User: The target is a fungal mannosyl-oligosaccharide glucosidase: MLSLLPPDSPHLGAILDLVRDPEHLWSPYGLRSLSASHPEYGQGENYWKGPIWVQMNYLVLGALHKKYAKEAGPYQEKAQQIYTELRKNVVDNVFKEYERTGYVWEQYDPNNGEGRRSHPFTGWTSLVTLIISEKY
The starting antibody Fv is: VH: QVQLQQPGAELVKPGASVKLSCKASGYTFTDYFMHWVKQRPGRGLEWIGRIYPRYGNTKYNEKFKSKATLTVDKPSSTAYMQLSSLTSEDSAVYYCARRDGSSTPGLAYWGQGTTVTVSS VL: QAVVTQESALTTSPGETVTLTCRSSTGAVTTNNFPNWVQEKPDHLFTGLIGGTSNRAPGVPARFSGSLIGNKAALTITGAQTEDEAIYFCALLYGLIRVFGGGTKLTVL

A model of the two together, with the target as the first chain:
């Protein structure tokens, strides 16, 4: 979705506002898998309804870094600012939780950054190494 | 113009409940979070919680989770806060405040507040 | 839980620059706290000034600016005016939870 939009699309502006909004997608630890304004947020088993998944964040960071922060458009500076902060938040939290627990995790809690579910996790969270190296 | 209209005062007895209203005008009610804030004299402000009127889902300060219930009535563009089991600690001015609709969650527009007095 | 601390009172003069600060008990204030500044004038008249660290709300005079200074959020009034005499509250966001400071009474003499 993000990579398909032209850099001057008003839909891009609206999406970036949702991404940066702490009452929607933004957390200090990475992007939520569901907006905090959604009625299903955090409900039930809560596997996909808010927890932070590194692979989702990797895809968003890639779109920002490779396209929207580089191509001329009304949102170029905003995309760069979001990229810089989001990358730092995701990497710092994965490292913080690794220092605390000795593991990387399947998902992270958007409220406190704590690792959840499977550990040690060798699947999608290893993408954090590509986020660190900016390889999208 | 964005306006949030609140009744000026409510006098209530201990142990009772009160339902405070906040009538919004000048904007699309379902597009903006509505927050509620408590002010006691000399004690500053306490955030109670917020509601997203489009879906009615809420988030509360843990301190107020058993005290306050936030609801909306979309047809009348009115937000409500019910306070239950009132004590003297609940005597305060209560504000509704609309957050900014941008990615910057400031509380831009405030009602004039409802003074709740809990007295026997 | 988090405590947000502000100066209790500050005094300035018309034309002077004054800076109000907002400290978090949990550590340095960052943009992830989305510092928010509101002004209270007499008769419970509240107006939002700054959200998301530095973004002025619509209609707020340019003399009000927000920033991060050291480990604190800051509200700076460049060229204070007598009508700026008020109580100023900051609020910090912790996840989805908003916490207000105790407020700073600004006197403009």
């Amino acid at each position: 979705m993000l990579s398909l939009l032209p850099p001057d699309s008003p839909h891009l502006g609206a999406i970036l506002d949702l991404v940066r909004d702490p009452e929607h997608l933004w957390s200090p630890y990475g992007l939520r898998s569901l907006s905090a304004s959604h009625p299903e947020y955090g409900q039930g088993e809560n596997y996909w309804k808010g927890p932070i998944w590194v692979q989702m964040n990797y895809l968003v960071l890639g779109a920002l870094h490779k396209k929207y922060a580089k191509e001329a458009g009304p949102y170029q500076e905003k995309a760069q600012q979001i990229y810089t902060e989001l990358r730092k938040n995701v990497v710092d939290n994965v490292f913080k939780e690794y220092e605390r627990t000795g593991y990387v995790w399947e998902q992270y809690d958007p409220n406190n950054g704590e690792g959840r579910r499977s550990h040690p996790f060798t699947g999608w969270t290893s993408l954090v190494t590509l986020i660190i190296s900016e390889k999208y | 113009q964005v306006q949030l209209q609140q009744p000026g005062a409510e006098l209530v007895k201990p142990g009772a409940s009160v339902k405070l209203s906040c009538k919004a005008s000048g904007y699309t009610f379902t597009d903006y979070f509505m927050h509620w804030v408590k002010q006691r004299p000399g004690r500053g402000l306490e955030w109670i919680g917020r509601i997203y009127p489009r879906y009615g889902n809420t988030k509360y300060n843990e301190k107020f989770k058993s005290k306050a219930t936030l609801t909306v009535d979309k047809p009348s563009s009115t937000a409500y806060m019910q306070l239950s089991s009132l004590t003297s600690e609940d005597s305060a001015v209560y504000y509704c405040a609309r957050r900014d609709g941008s990615s910057t969650p400031g509380l831009a527009y405030w009602g004039q507040g409802t003074t709740v007095t809990v007295s026997s | 839980q988090a405590v947000v601390t502000q100066e209790s009172a500050l005094t300035t003069s018309p034309g002077e620059t004054v800076t109000l600060t907002c400290r978090s008990s949990t550590g340095a204030v960052t943009t992830n706290n989305f510092p928010n500044w509101v002004q209270e004038k007499p008769d419970h008249l509240f107006t939002g000034l700054i959200g998301g660290t530095s973004n002025r709300a619509p209609g707020v005079p340019a003399r009000f600016s927000g920033s991060l200074i050291g480990n604190k959020a800051a509200l700076t009034i460049t060229g204070a005016q007598t009508e700026d005499e008020a109580i100023y509250f900051c609020a910090l966001l912790y996840g989805l939870i908003r916490v207000f400071g105790g407020g700073t009474k600004l006197t403009v003499l």
Where do they meet?

Reply: The site consists mostly of target loops, especially D21 to E23 and A36 to P39, with neighbouring helices supplying D17, R20, E85 and N89. All structures and binding effects here are computed, not measured. Numbering is sequential along each chain, and residues without a heavy-chain or light-chain label belong to the target.

User: What does heavy-chain R50G/R99P/S103G do?

Reply: This mutant ranks worse than the start. Heavy-chain R50 loses its salt bridge to E23, heavy-chain R99 loses those to D21 and E23, and heavy-chain G103 only grazes the surface serine rested on. Light-chain R98 picks up E23, but the acidic patch probably needs more positive charge than that.

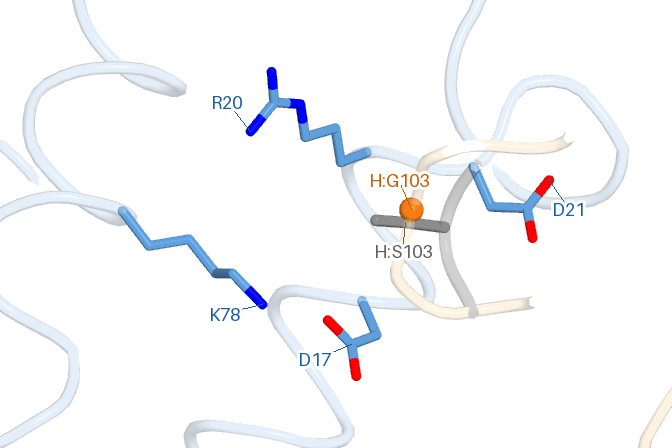
Heavy-chain S103G near D17, R20 and D21, with the old side chain gray, the new one orange and target residues blue. Dashes in these pictures mark polar contacts in a single prediction; only those that persist from model to model count as bonds in the text.

User: And light-chain N32G/F34Y?

Reply: It ranks far worse, so the start stays. Light-chain N32 hydrogen bonds to W26 and N89, which glycine has no side chain to reach, and light-chain T31 also lets go of E85. Light-chain Y34 adds hydrogen bonds to R20 and W26, apparently without making up the loss.

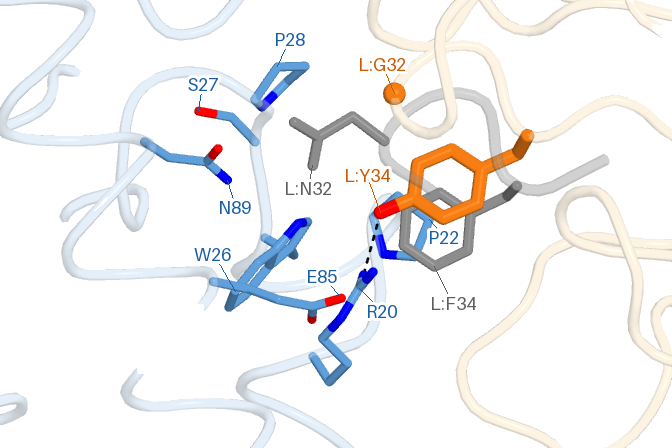
Light-chain N32G/F34Y beside R20, P22, W26 and N89.

User: How about heavy-chain R50S/S103R with light-chain L96Y?

Reply: These also rank far below the start. Heavy-chain S50 loses the E23 salt bridge, and heavy-chain R103 finds no lasting partner despite the acids nearby. Light-chain Y96 touches N111, whereas leucine lay against E23 and A36. Any of these could contribute.

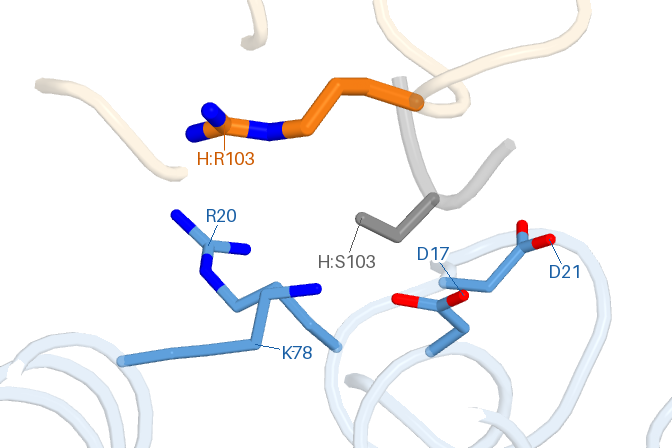
Heavy-chain S103R with D17, R20 and D21.

User: What happens with heavy-chain G101T and light-chain G95N?

Reply: The pair is predicted to stabilize the complex and becomes the best design so far. Neither glycine had a steady contact. Heavy-chain T101 still has none, while light-chain N95 reaches N111. That contact may help, as may stiffer loops, even though heavy-chain R99 loses its bridge to E23.

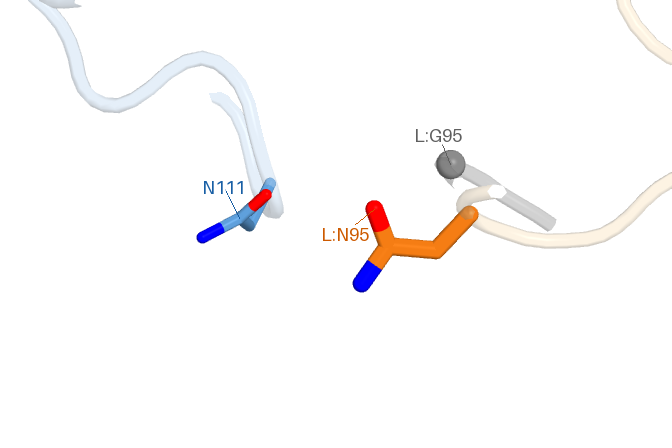
Light-chain G95N next to N111.

User: From there, what about heavy-chain R50H/Y52Q?

Reply: It ranks worse and is dropped. Heavy-chain H50, shorter than arginine and mostly neutral, gives up the E23 salt bridge. Heavy-chain Q52 trades packing on H24 and S37 for a hydrogen bond to the S37 backbone. Other arginines engage E23, seemingly without compensating.

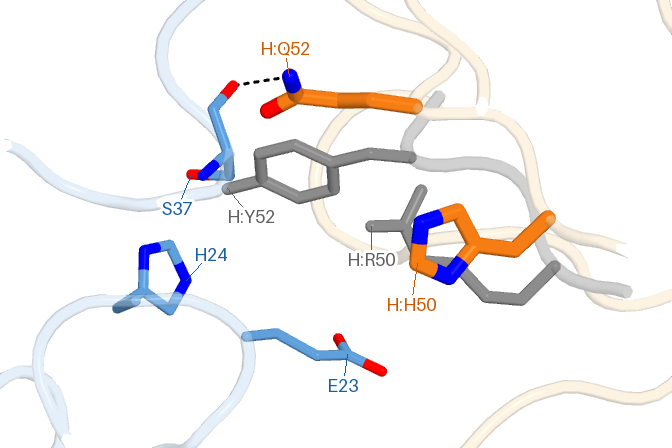
Heavy-chain R50H/Y52Q near E23, H24 and S37.

User: And heavy-chain Y52K/T104P with light-chain R98W?

Reply: This mutant ranks better and takes over as the best design so far. Heavy-chain P104 rests against R20, where threonine made no steady contact, and proline may also brace the loop. Heavy-chain K52 loses the tyrosine's packing on H24 and S37, while light-chain W98 brushes E23, which arginine did not steadily contact. No single change can be credited.

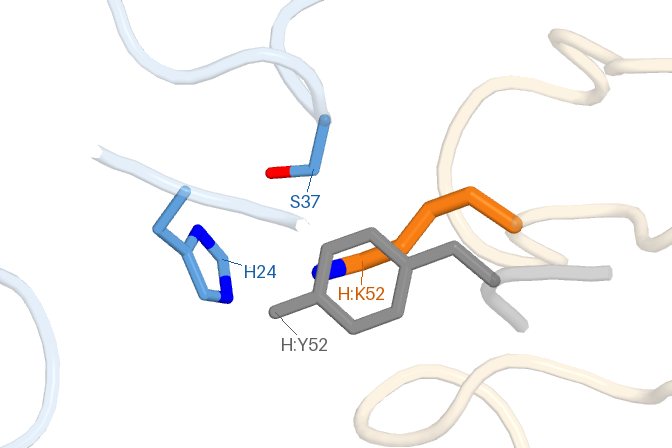
Heavy-chain Y52K beside H24 and S37.

User: What comes of heavy-chain R50H/R99Y with light-chain L96G?

Reply: It ranks far worse and is discarded. No reliable pose emerges, so the new contacts are unknown. The changes remove the arginines paired with E23 and D21, plus the leucine against E23 and A36, plausibly leaving the acidic loop poorly matched.

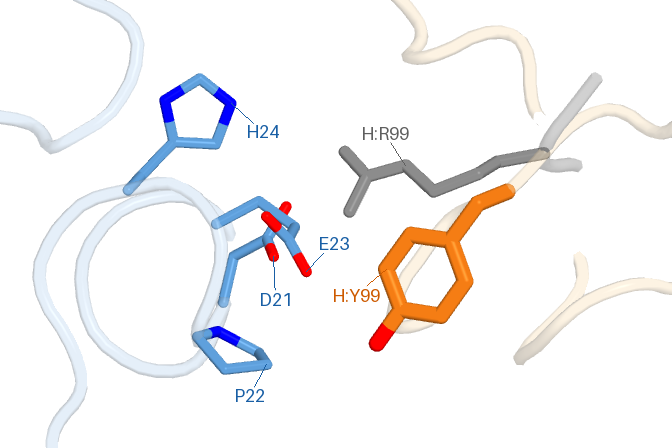
Heavy-chain R99Y with D21, P22 and E23.

User: How does heavy-chain F33M/P105G with light-chain L93I fare?

Reply: It is predicted to stabilize the complex and is now the best design so far. Heavy-chain M33 keeps the packing on E23 and S37, light-chain I93 keeps P22, and heavy-chain G105 gives up only a faint touch on D21. Elsewhere, heavy-chain K52 gains a hydrogen bond to S37, while heavy-chain R50 loses its E23 bridge. The contacts do not clearly explain the gain.

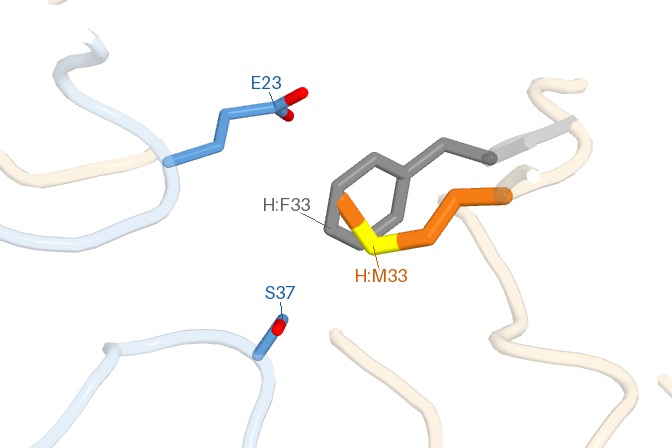
Heavy-chain F33M beside E23 and S37.

User: What about heavy-chain Y55W/N57Y with light-chain F34H?

Reply: The mutant ranks worse and is set aside. Both heavy-chain positions still lie against P39, and light-chain H34 retains the contact with P22. However, heavy-chain Y57 lacks asparagine's hydrogen bond to the S37 backbone, and heavy-chain K52 loses S37 too. Bulkier rings seem a poor exchange for those polar contacts.

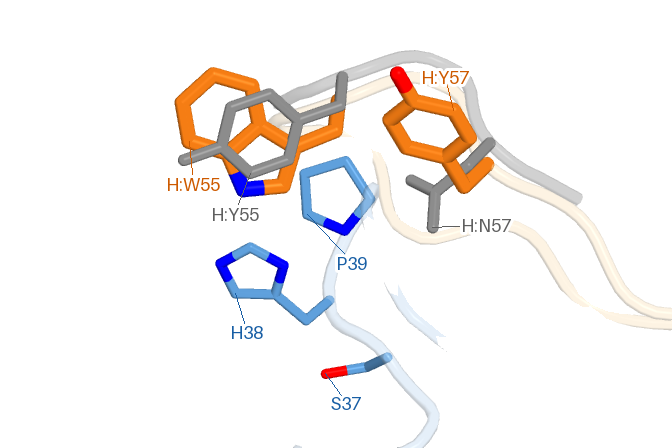
Heavy-chain Y55W/N57Y along S37, H38 and P39.

User: And heavy-chain T101G/P104F?

Reply: The predicted effect is destabilizing, so neither is kept. Heavy-chain F104 touches R20 but loses proline's contact with D21, and heavy-chain G101 loses threonine's faint touches on D17 and D21. The backbone hydrogen bond from heavy-chain S103 to D17 also disappears, suggesting a shifted or looser loop.

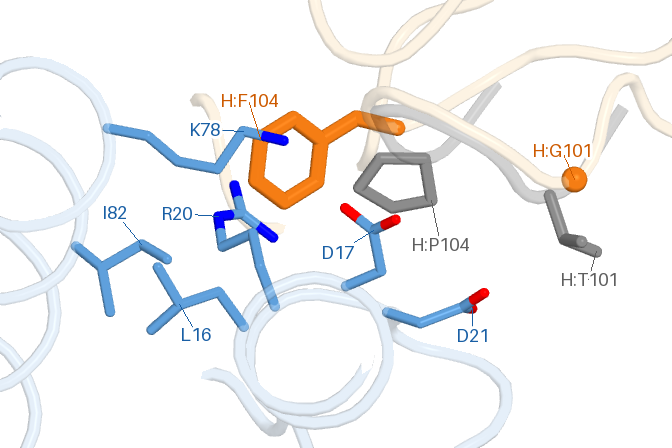
Heavy-chain T101G/P104F near D17, R20 and D21.

User: What if heavy-chain P104F comes with light-chain N95G/W98R?

Reply: That ranks far below the best design so far. Phenylalanine again misses D21, and the backbone bond to D17 is lost. Light-chain G95 gives up N111, and light-chain R98 loses the packing and hydrogen bond that tryptophan now makes with E23. The larger drop hints that these light-chain contacts matter, though neither is isolated.

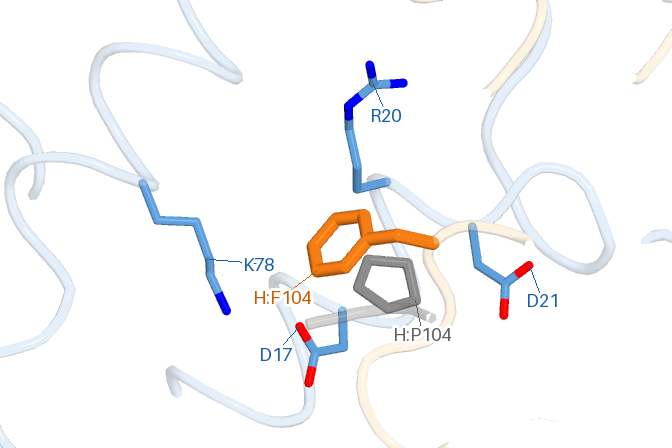
Heavy-chain P104F with D17, R20 and D21.

User: How about heavy-chain R50H/P104E with light-chain I93Y?

Reply: It ranks far worse and is not carried forward. Heavy-chain E104 gains a salt bridge to R20, and light-chain Y93 adds a hydrogen bond to the P22 backbone. But heavy-chain H50 loses arginine's bond to the A36 backbone, and hydrogen bonds to S37, D17 and R20 vanish elsewhere. Glutamate may also sit uneasily near D17 and D21.

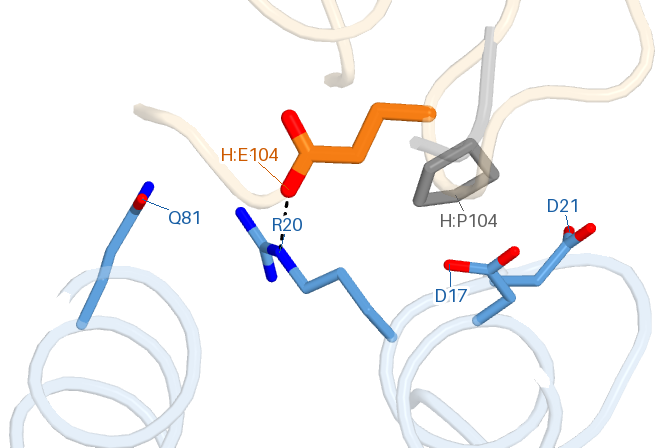
Heavy-chain P104E among D17, R20 and D21.

User: What does heavy-chain S102T/P104L with light-chain L96F do?

Reply: It is predicted to destabilize the complex greatly and is dropped. Heavy-chain T102 loses a faint touch on D17, while heavy-chain L104 adds D17 and light-chain F96 reaches beyond A36 to R32 and Y41. Yet heavy-chain S103 loses its backbone bond to D17, and light-chain I93 leaves P22. The extra bulk may disturb the fit.

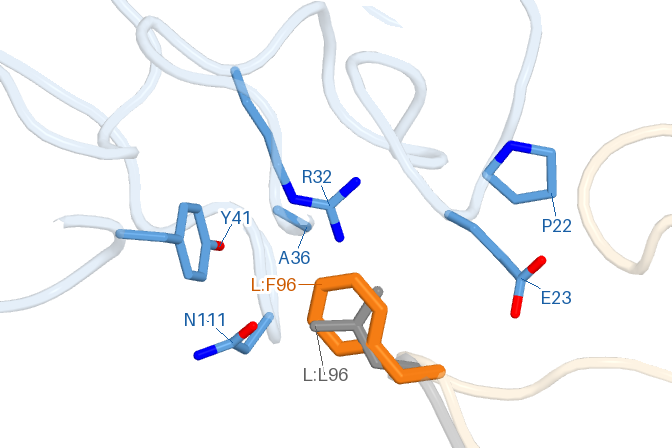
Light-chain L96F near R32, A36 and Y41.

User: And heavy-chain R99F/T101Q?

Reply: This mutant ranks far worse, with no dependable pose from which to read contacts. Phenylalanine cannot replace the salt bridges from heavy-chain R99 to D21 and E23. That is the likelier cause, since heavy-chain T101 only skims the target.

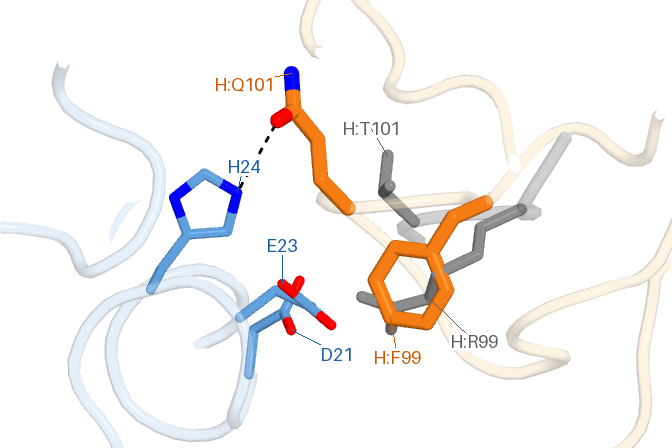
Heavy-chain R99F/T101Q beside D21, E23 and H24.

User: Which design is best overall?

Reply: The one carrying heavy-chain F33M/Y52K/G101T/T104P/P105G and light-chain L93I/G95N/R98W. It ranks far better than the start, with a confidently predicted interface.
Its sequence is: VH: QVQLQQPGAELVKPGASVKLSCKASGYTFTDYMMHWVKQRPGRGLEWIGRIKPRYGNTKYNEKFKSKATLTVDKPSSTAYMQLSSLTSEDSAVYYCARRDTSSPGGLAYWGQGTTVTVSS VL: QAVVTQESALTTSPGETVTLTCRSSTGAVTTNNFPNWVQEKPDHLFTGLIGGTSNRAPGVPARFSGSLIGNKAALTITGAQTEDEAIYFCALIYNLIWVFGGGTKLTVL

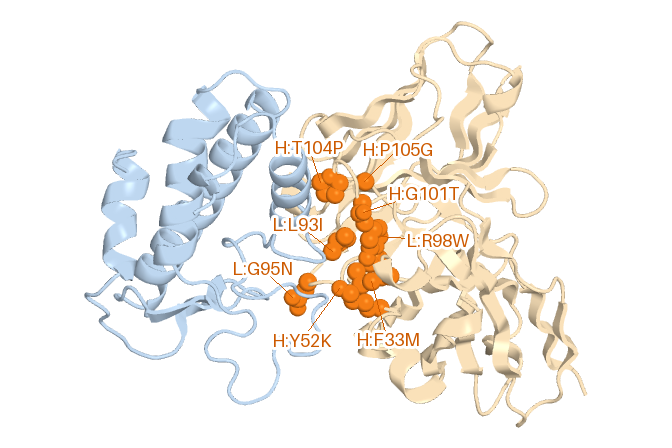
The final complex, with the target pale blue, the binder pale orange and side chains that differ from the start as orange spheres.

User: What does this target want from a binder?

Reply: The predictions favor arginine at heavy-chain 99, facing D21 and E23, and at heavy-chain 50, reaching E23 or the A36 backbone. They favor hydrogen-bonding side chains at light-chain N32, for W26 and N89, and at heavy-chain K52 and N57, for S37. Heavy-chain P104 suits R20 and D21, perhaps by holding heavy-chain S103 against D17.

Around these, the preferred design places hydrophobic light-chain F34 and I93 on P22, light-chain L96 on A36, and heavy-chain M33 and light-chain W98 on E23, with light-chain N95 against N111.

The predictions disfavor removing either arginine, replacing heavy-chain P104, or trading hydrogen bonds for bulk. Because every mutant combines changes, each single-position preference remains an inference.